User: The target is phosphoserine phosphatase 1 from Mycobacteriales: MPETPSPDSTSNHVTVALVRHGETDWNLEGRLQGSSDIPLNDEGRRQARDAGITLSAGSWNVLVSSPLVRAAETADIIGHVVGLTRSAAHDDLVERRFGHAEGLTGYEAWAYWPDGRYPGGESRADLAERGRRRLDLLAEDHRGRSVIAVAHGGVIRAILETIIGHPPPRISNAGISVVETDGTGWTVRTIDSVPVRRRRF

The starting binder is a nanobody: EVQLVESGGGLVQTGDSLRLSCAASGSTLYSDDPAWFRQAPGKQRELVARVLGYDKTDYADFAKVRFTISRDTAKQTVYLQMSSLRPEDTAVYYCAVMDEGSPYWGQGTQVTVSS

Predicted starting complex, target first:
């Protein structure tokens, strides 16, 4: 008589930790980064190590990232701490494109485009679509496993919004948000555990 | 949907003080960097003051002596205290937040300074 494990023990459960990259000098300067390939600064590298220490309290199987250097380097630092090698870079995880506004500070961009519609930029709807598609593919490709995916504030918030139905709070550099699925839908377990408005008020 | 609501505008005289308020309405506020902007007739919208993080402020040159941005964390409200008002301060004043390259704007409140 063959004995088959329960599907619930092995089959469709996936956990994904969505991690925002560490700080860059453009974060400090308030400059829109988008697809510009700005590297981590020293604080960003320290934040990535701390995120790795936090994640090492859990069990993780897979490490992936956006191909942009700030995300890839954050992922490699985390990987060194948790004992994983980054196995893929996914273009769908890159930050929202800001087009002509890339490199401008927020208030410079506001002067030119007060409604946030930047020439050559990406709509929020398109950002959410590609981010959610990547999240679903990660679940399909890594059934029964736990994934660390390092990306960017905009795309992570867009993904979370597709699950919770409203805009989530801002996520700190190297901040960790955990989502999970049993194959029937996504649940958000944590969003950057920082109290609402701590950084604004 | 995040909505920002300004209040406290009105008609005042040269030399008067005025306090503008900005509060989020709806279920959640999603901004790290609140700011005040203004737009005078025939001019582009310009920064007045902003909060960067939790303890740093940044002011336009015309504002640094006479205007103060502040916050009340209990009320989730940001203020612009304006003193020694001048006719050239006449403008629509907007509360704004910049969140990962997405600006959110209030409706604006009119400030008119008569001589």
């Amino acid at each position: 008589m063959p004995e088959t494990p329960s599907p619930d023990s092995t089959s469709n459960h996936v956990t994904v930790a969505l991690v925002r990259h560490g700080e860059t000098d453009w974060n400090l300067e308030g400059r829109l980064q988008g697809s510009s390939d700005i590297p981590l600064n020293d604080e960003g590298r320290r934040q990535a190590r701390d995120a790795g220490i936090t994640l090492s309290a859990g069990s993780w199987n897979v490490l992936v990232s956006s191909p942009l250097v700030r995300a890839a380097e954050t992922a490699d630092i985390i990987g060194h701490v948790v004992g994983l090698t980054r196995s893929a870079a996914h273009d769908d995880l890159v930050e929202r494109r800001f087009g002509h506004a890339e490199g401008l500070t927020g208030y410079e961009a506001w002067a030119y485009w007060p409604d946030g519609r930047y020439p050559g930029g990406e709509s929020r709807a398109d950002l959410a679509e590609r981010g959610r598609r990547r999240l679903d593919l990660l679940a399909e490709d890594h059934r029964g496993r736990s994934v660390i995916a390092v990306a960017h504030g905009g795309v992570i918030r867009a993904i979370l919004e597709t699950i919770i139905g409203h805009p989530p709070p801002r996520i700190s550099n190297a901040g960790i948000s955990v989502v999970e699925t049993d194959g029937t839908g996504w649940t958000v377990r944590t969003i950057d555990s920082v109290p609402v408005r701590r950084r604004r008020f | 949907e995040v909505q920002l609501v300004e209040s406290g505008g009105g008609l005042v005289q040269t030399g008067d003080s005025l306090r503008l308020s900005c509060a989020a309405s709806g279920s959640t506020l999603y901004s790290d960097d609140p700011a005040w902007f203004r737009q005078a007739p025939g001019k582009q919208r310009e920064l007045v003051a902003r909060v960067l993080g939790y303890d740093k402020t940044d002011y336009a040159d015309f504002a640094k002596v006479r205007f103060t941005i502040s916050r009340d964390t209990a009320k989730q409200t940001v203020y612009l205290q304006m003193s020694s008002l001048r006719p050239e301060d006449t403008a629509v004043y907007y509360c704004a937040v910049m969140d990962e390259g997405s600006p959110y704007w209030g409706q604006g409140t009119q400030v008119t300074v008569s001589s």

What is the site like?

Model: The target offers aromatic Tyr107, Trp110 and Tyr118, basic Arg96, Arg124, Arg157 and Arg170, a loop carrying Pro167 to Pro169, and a stretch from Glu23 to Gly30. Numbering runs sequentially along each chain, without an antibody scheme. All structures and outcomes here are computed rather than measured.

User: Assuming a D99Q variant were built, would it beat the starting design?

Model: Probably not; they are predicted to be even. Neither Asp99 nor Gln99, in the binder's CDR3, gives a reliable pose, so there are no contacts to compare. The starting design stays.

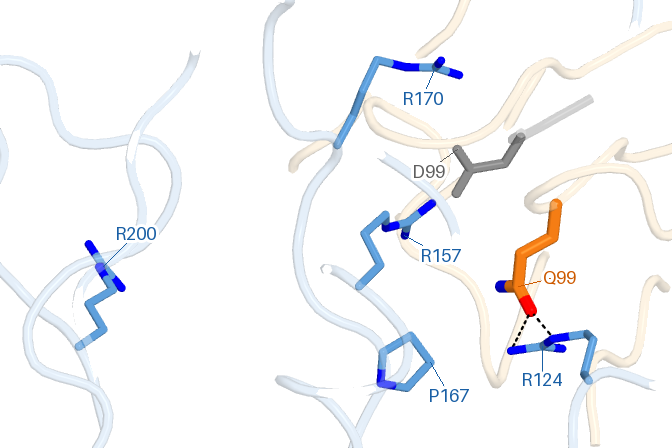
D99Q, with the old side chain gray, the new one orange and target residues blue, including Arg124 and Arg157. In every panel, a dashed line is a polar contact in that particular model; a bond that most other predictions lack is treated as absent in the text.

User: What consequence does M98L with D99K have?

Model: Predicted binding becomes weaker, and the pair is dropped. The binder's placement is still uncertain, so contacts cannot explain the loss.

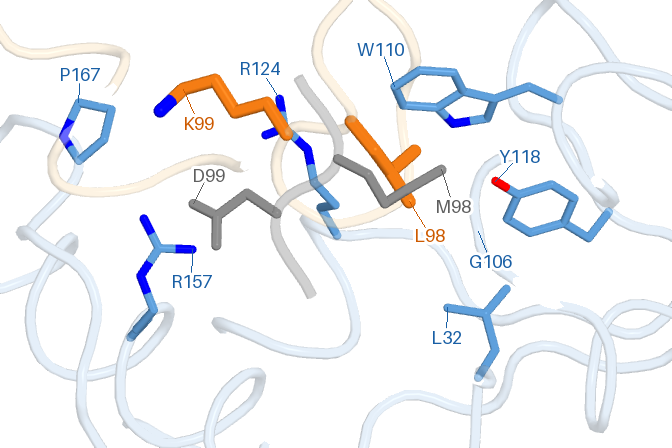
M98L and D99K, with target Trp110, Arg124 and Arg157.

User: Does L52W with E100Y bind more tightly or more loosely?

Model: More tightly, by prediction, and both are kept. A defined pose emerges, with Trp52 in CDR2 against target Leu28, Glu29 and Gly30. Tyr100 in CDR3 lies against target Arg124, Arg157 and Ala158, hydrogen-bonds to Arg157's backbone, and bonds through its own backbone to Arg96. The broad rings plausibly anchor two separate patches, though neither replacement is isolated.

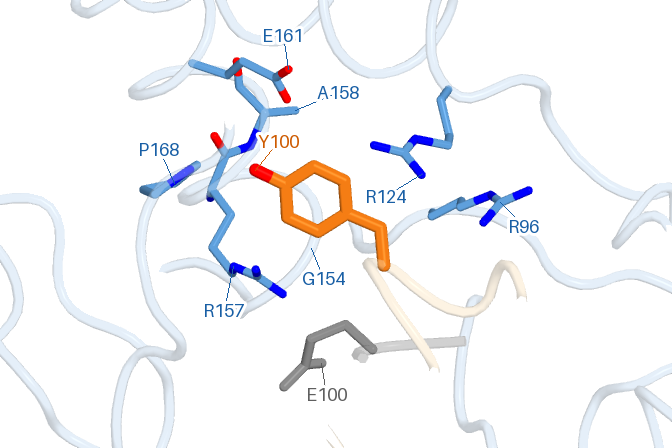
E100Y, with target Arg96, Arg124, Arg157 and Ala158.

User: Does R50G with G53Y improve binding?

Model: Yes, the predicted gain is large, and both CDR2 replacements carry forward. Binder Tyr53 hydrogen-bonds to target Glu23 and rests on Leu28, where glycine has no lasting contact. Binder Arg50 leans on target Tyr107, whereas Gly50 only grazes it. The pose shifts, and the backbones of binder Pro34 and Val51 bond to Tyr107, suggesting that removing the arginine makes room.

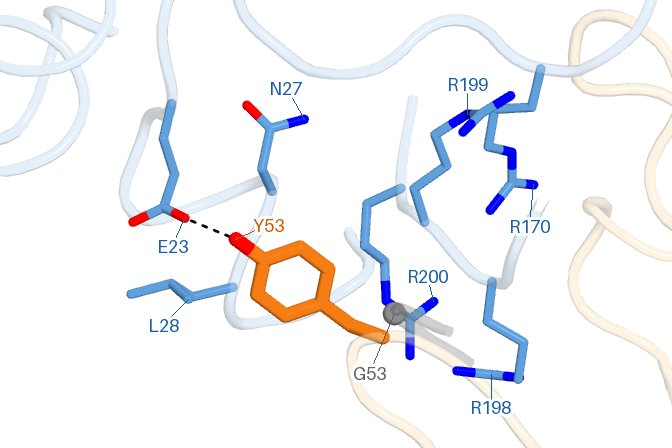
G53Y, with target Glu23, Asn27 and Leu28.

User: Would A35L with D99G beat the best design so far?

Model: Probably not; it is predicted to fall short. Leu35 in CDR1 meets target Trp110, where alanine meets Tyr107, and binder Gly99 gives up a salt bridge to target Arg124. The binder moves and loses those two backbone bonds to Tyr107. Either replacement could be responsible.

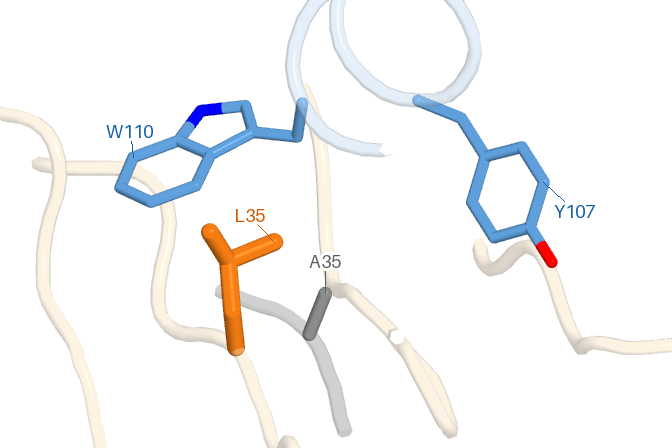
A35L, with target Tyr107 and Trp110.

User: What do S31N and A35T do together?

Model: Modelled binding becomes much weaker. Binder residue 31 only brushes the target either way, while Thr35 adds target Trp110 to its Tyr107 contact. The pose changes and the same backbone bonds disappear. Both trials that enlarge Ala35 suggest crowding, though neither tests it alone.

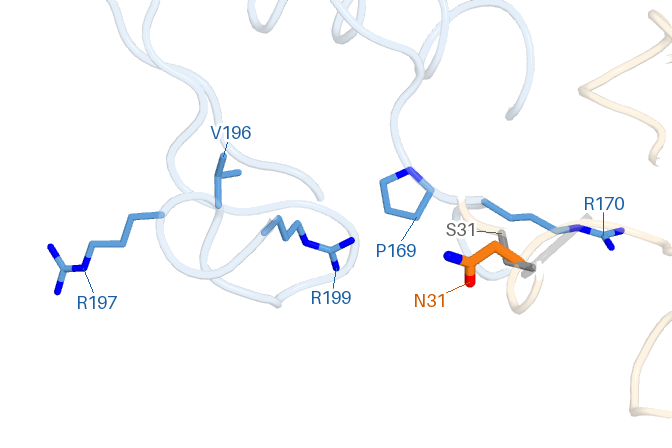
S31N, with target Pro169, Arg170 and Arg199.

User: Is binding tighter or looser with P103F?

Model: Far looser, in the prediction. Pro103 in CDR3 touches target Trp110 and Pro114, but phenylalanine keeps only Trp110. The binder shifts and sheds several contacts with target Tyr107, so proline's compact, rigid ring may help set the pose.

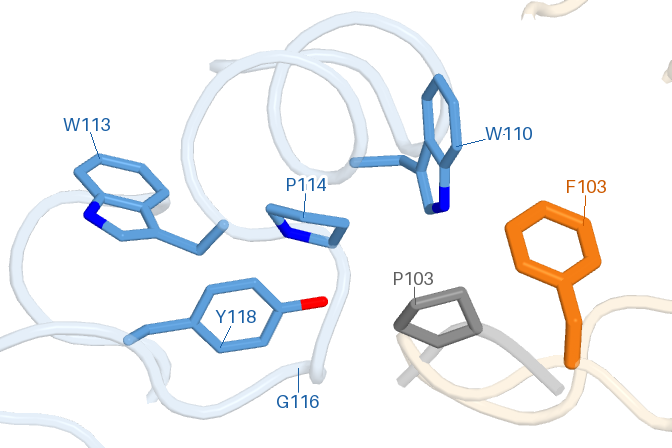
P103F, with target Trp110 and Pro114.

User: Does M98D with D99Q improve binding?

Model: Yes, by a wide computed margin, and both are kept. Binder Asp98 retains methionine's contact with target Trp110 and adds a salt bridge to Arg170. Binder Gln99 stays against target Arg124, exchanging a salt bridge for a hydrogen bond. The acid may be better placed at 98, but the earlier neutral D99Q trial uses a different background and cannot settle the credit.

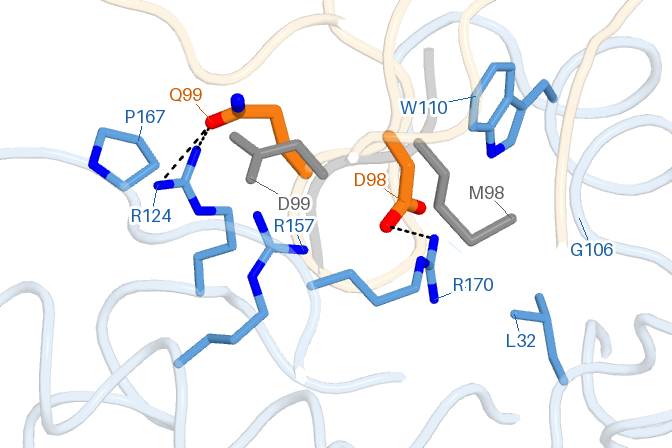
M98D and D99Q, with target Trp110, Arg124 and Arg170.

User: If built, would S31W with P103F outdo that design?

Model: Probably not; it is expected to fall far short. Binder Trp31, like serine, finds no stable partner. Binder Phe103 adds target Asp115 and Tyr118 to proline's contacts, but framework Phe37 loses target Tyr107 and Ala111. Extra local contact seems to come at a cost elsewhere.

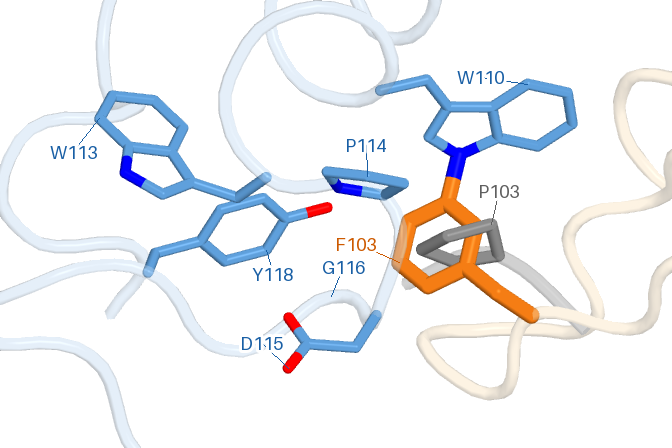
P103F, with target Trp110, Asp115, Gly116 and Tyr118.

User: What is the effect of T28S with D32L?

Model: Predicted binding is about unchanged, so neither is adopted. These CDR1 positions at most skim the target, before and after. New packing by binder Trp52 and Tyr53 may offset the loss of backbone bonds to target Tyr107 and the salt bridge to Arg170.

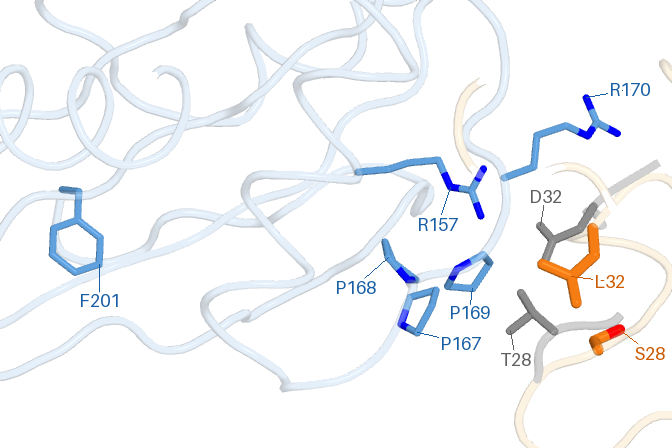
T28S and D32L, with target Arg157, Pro167 and Arg170.

User: Does G50R with S102R tighten or loosen binding?

Model: It is predicted to loosen it greatly. Ser102 in CDR3 hydrogen-bonds to target Arg96 and the Gly116 backbone. Arginine loses both bonds and puts a positive charge beside target Arg124. Binder Arg50 again presses on target Tyr107, which loses its bond to binder Pro34. Repulsion and crowding may both contribute.

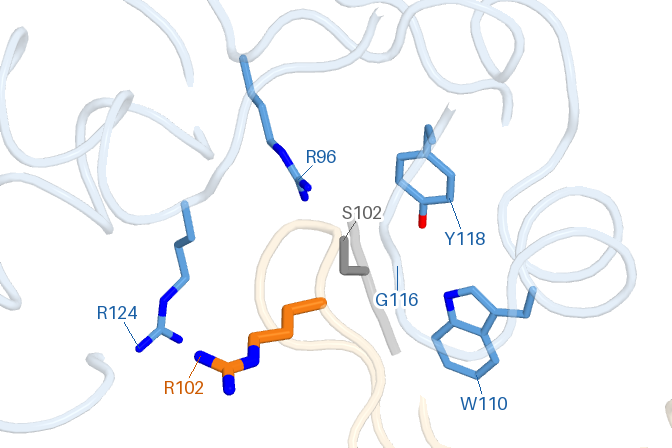
S102R, with target Arg96, Gly116 and Arg124.

User: Does S31V improve binding?

Model: Yes, according to the prediction, and it carries forward. Neither serine nor valine at this CDR1 position holds a target contact, so direct contacts do not explain the gain. The effect may be indirect: binder Asp32 gains a hydrogen bond to the backbone of target Arg170, and binder Trp52 and Tyr53 settle against target Tyr107 and Glu23, respectively.

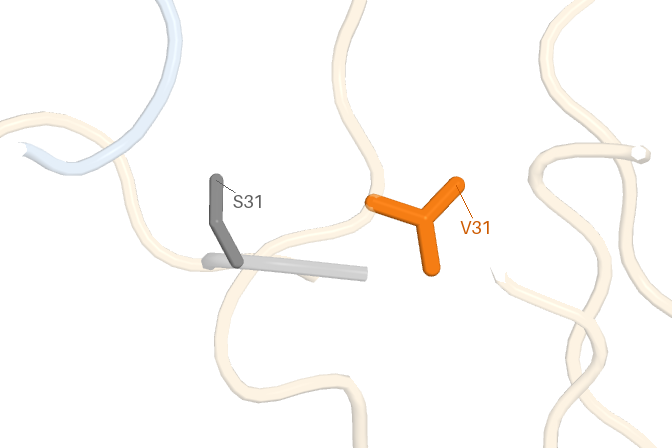
S31V, with the old binder laid onto the new pose and no target residue close enough to draw.

User: Would W52L with S102D beat the best design so far?

Model: Probably not; its modelled binding is weaker. Binder Leu52 keeps target Tyr107 but lacks tryptophan's reach across Leu28 to Gly30. Binder Asp102 forms a salt bridge with target Arg96 but loses the Gly116 bond. The new charge pair apparently cannot cover these losses.

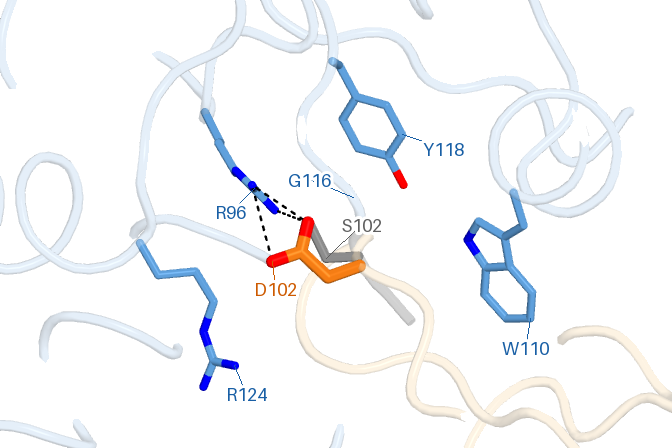
S102D, with target Arg96, Gly116 and Arg124.

User: What consequence does P103L have?

Model: Binding is expected to weaken. Binder Leu103 touches target Pro114 and Gly116 as well as Trp110, yet binder Tyr53 loses its packing against target Glu23 and Leu28. As with phenylalanine, a larger residue without proline's constraint seems to disturb distant contacts.

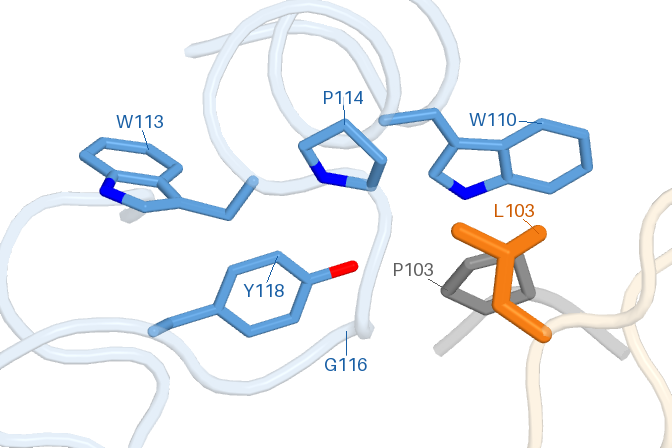
P103L, with target Trp110, Pro114 and Gly116.

User: Does Y53A with Y100E bind more tightly or more loosely?

Model: More loosely, as modelled. Binder Ala53 loses tyrosine's hydrogen bonds to target Glu23 and Asn173, along with its packing. Binder Glu100 gains a salt bridge to target Arg124, but gives up the ring's broad contacts and sits near the like-charged target Glu161, to which tyrosine hydrogen-bonds.

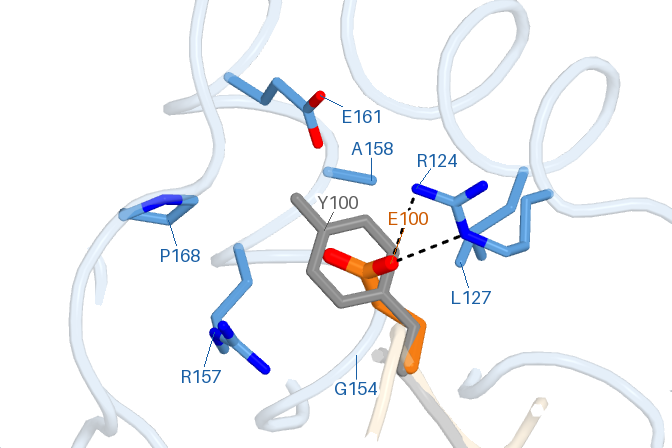
Y100E, with target Arg124, Arg157 and Glu161.

User: Does S102I improve binding?

Model: No, it makes predicted binding worse. Binder Ile102 rests against target Arg124, the hydrogen bonds to Arg96 and Gly116 vanish, and the pose moves. Hydrophobic bulk appears a poor substitute for a small hydroxyl here.

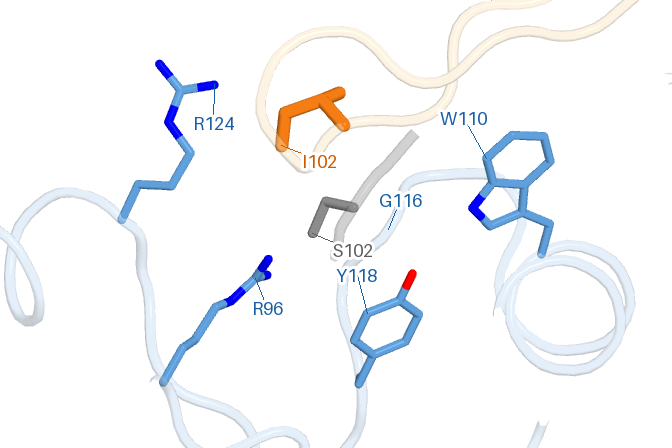
S102I, with target Arg96, Gly116 and Arg124.

User: What happens with Y30M and Y100E?

Model: Computed binding becomes weaker. Met30 in CDR1 keeps target Pro169 but loses Pro168. Binder Glu100 again pairs with target Arg124 while surrendering the hydrogen bonds to Arg157 and Glu161. This fits a preference for tyrosine at 100, although that position never changes alone.

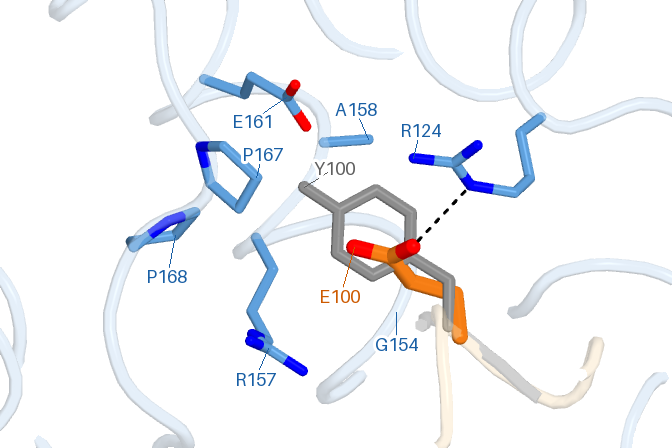
Y100E, with target Arg124, Arg157, Glu161 and Pro168.

User: Which design is best overall?

Model: The one carrying S31V, R50G, L52W, G53Y, M98D, D99Q and E100Y. It has a confidently modelled interface and is predicted to bind far better than the start.

Its sequence is: EVQLVESGGGLVQTGDSLRLSCAASGSTLYVDDPAWFRQAPGKQRELVAGVWYYDKTDYADFAKVRFTISRDTAKQTVYLQMSSLRPEDTAVYYCAVDQYGSPYWGQGTQVTVSS

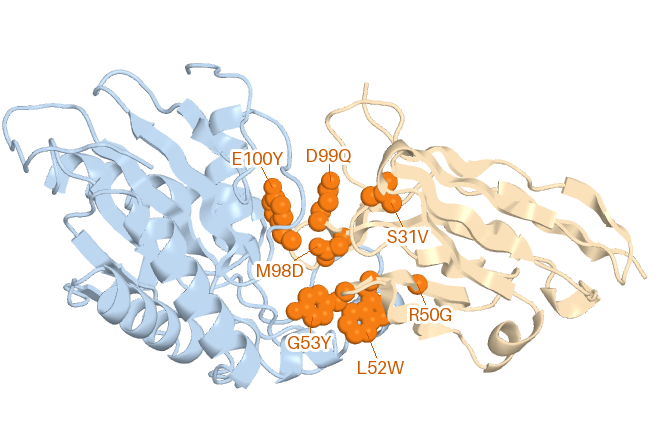
The final complex, with the target pale blue, the binder pale orange and side chains that differ from the start as orange spheres.

User: What does this target want from a binder?

Model: The predictions favor aromatic side chains at binder positions 52, 53 and 100. Trp52 covers target Leu28 to Gly30, Tyr53 bonds to target Glu23 and Asn173, and Tyr100 lies among target Arg124, Arg157 and Glu161. Around target Tyr107 they favor small binder residues, Gly50 and Ala35, which probably let the backbone approach and hydrogen-bond.

The target's arginines seem to need well-placed polar partners: binder Asp98 for Arg157 and Arg170, Gln99 for Arg124, and Ser102 for Arg96. Binder Pro103 is favored against target Trp110, and binder Val31 helps without a steady contact.

Many of these preferences rest on paired replacements. With that caution, the predictions argue against adding bulk at binder positions 35, 50 and 102, exchanging Pro103 for a larger hydrophobic residue, or stripping the aromatic rings, even when a salt bridge comes in return.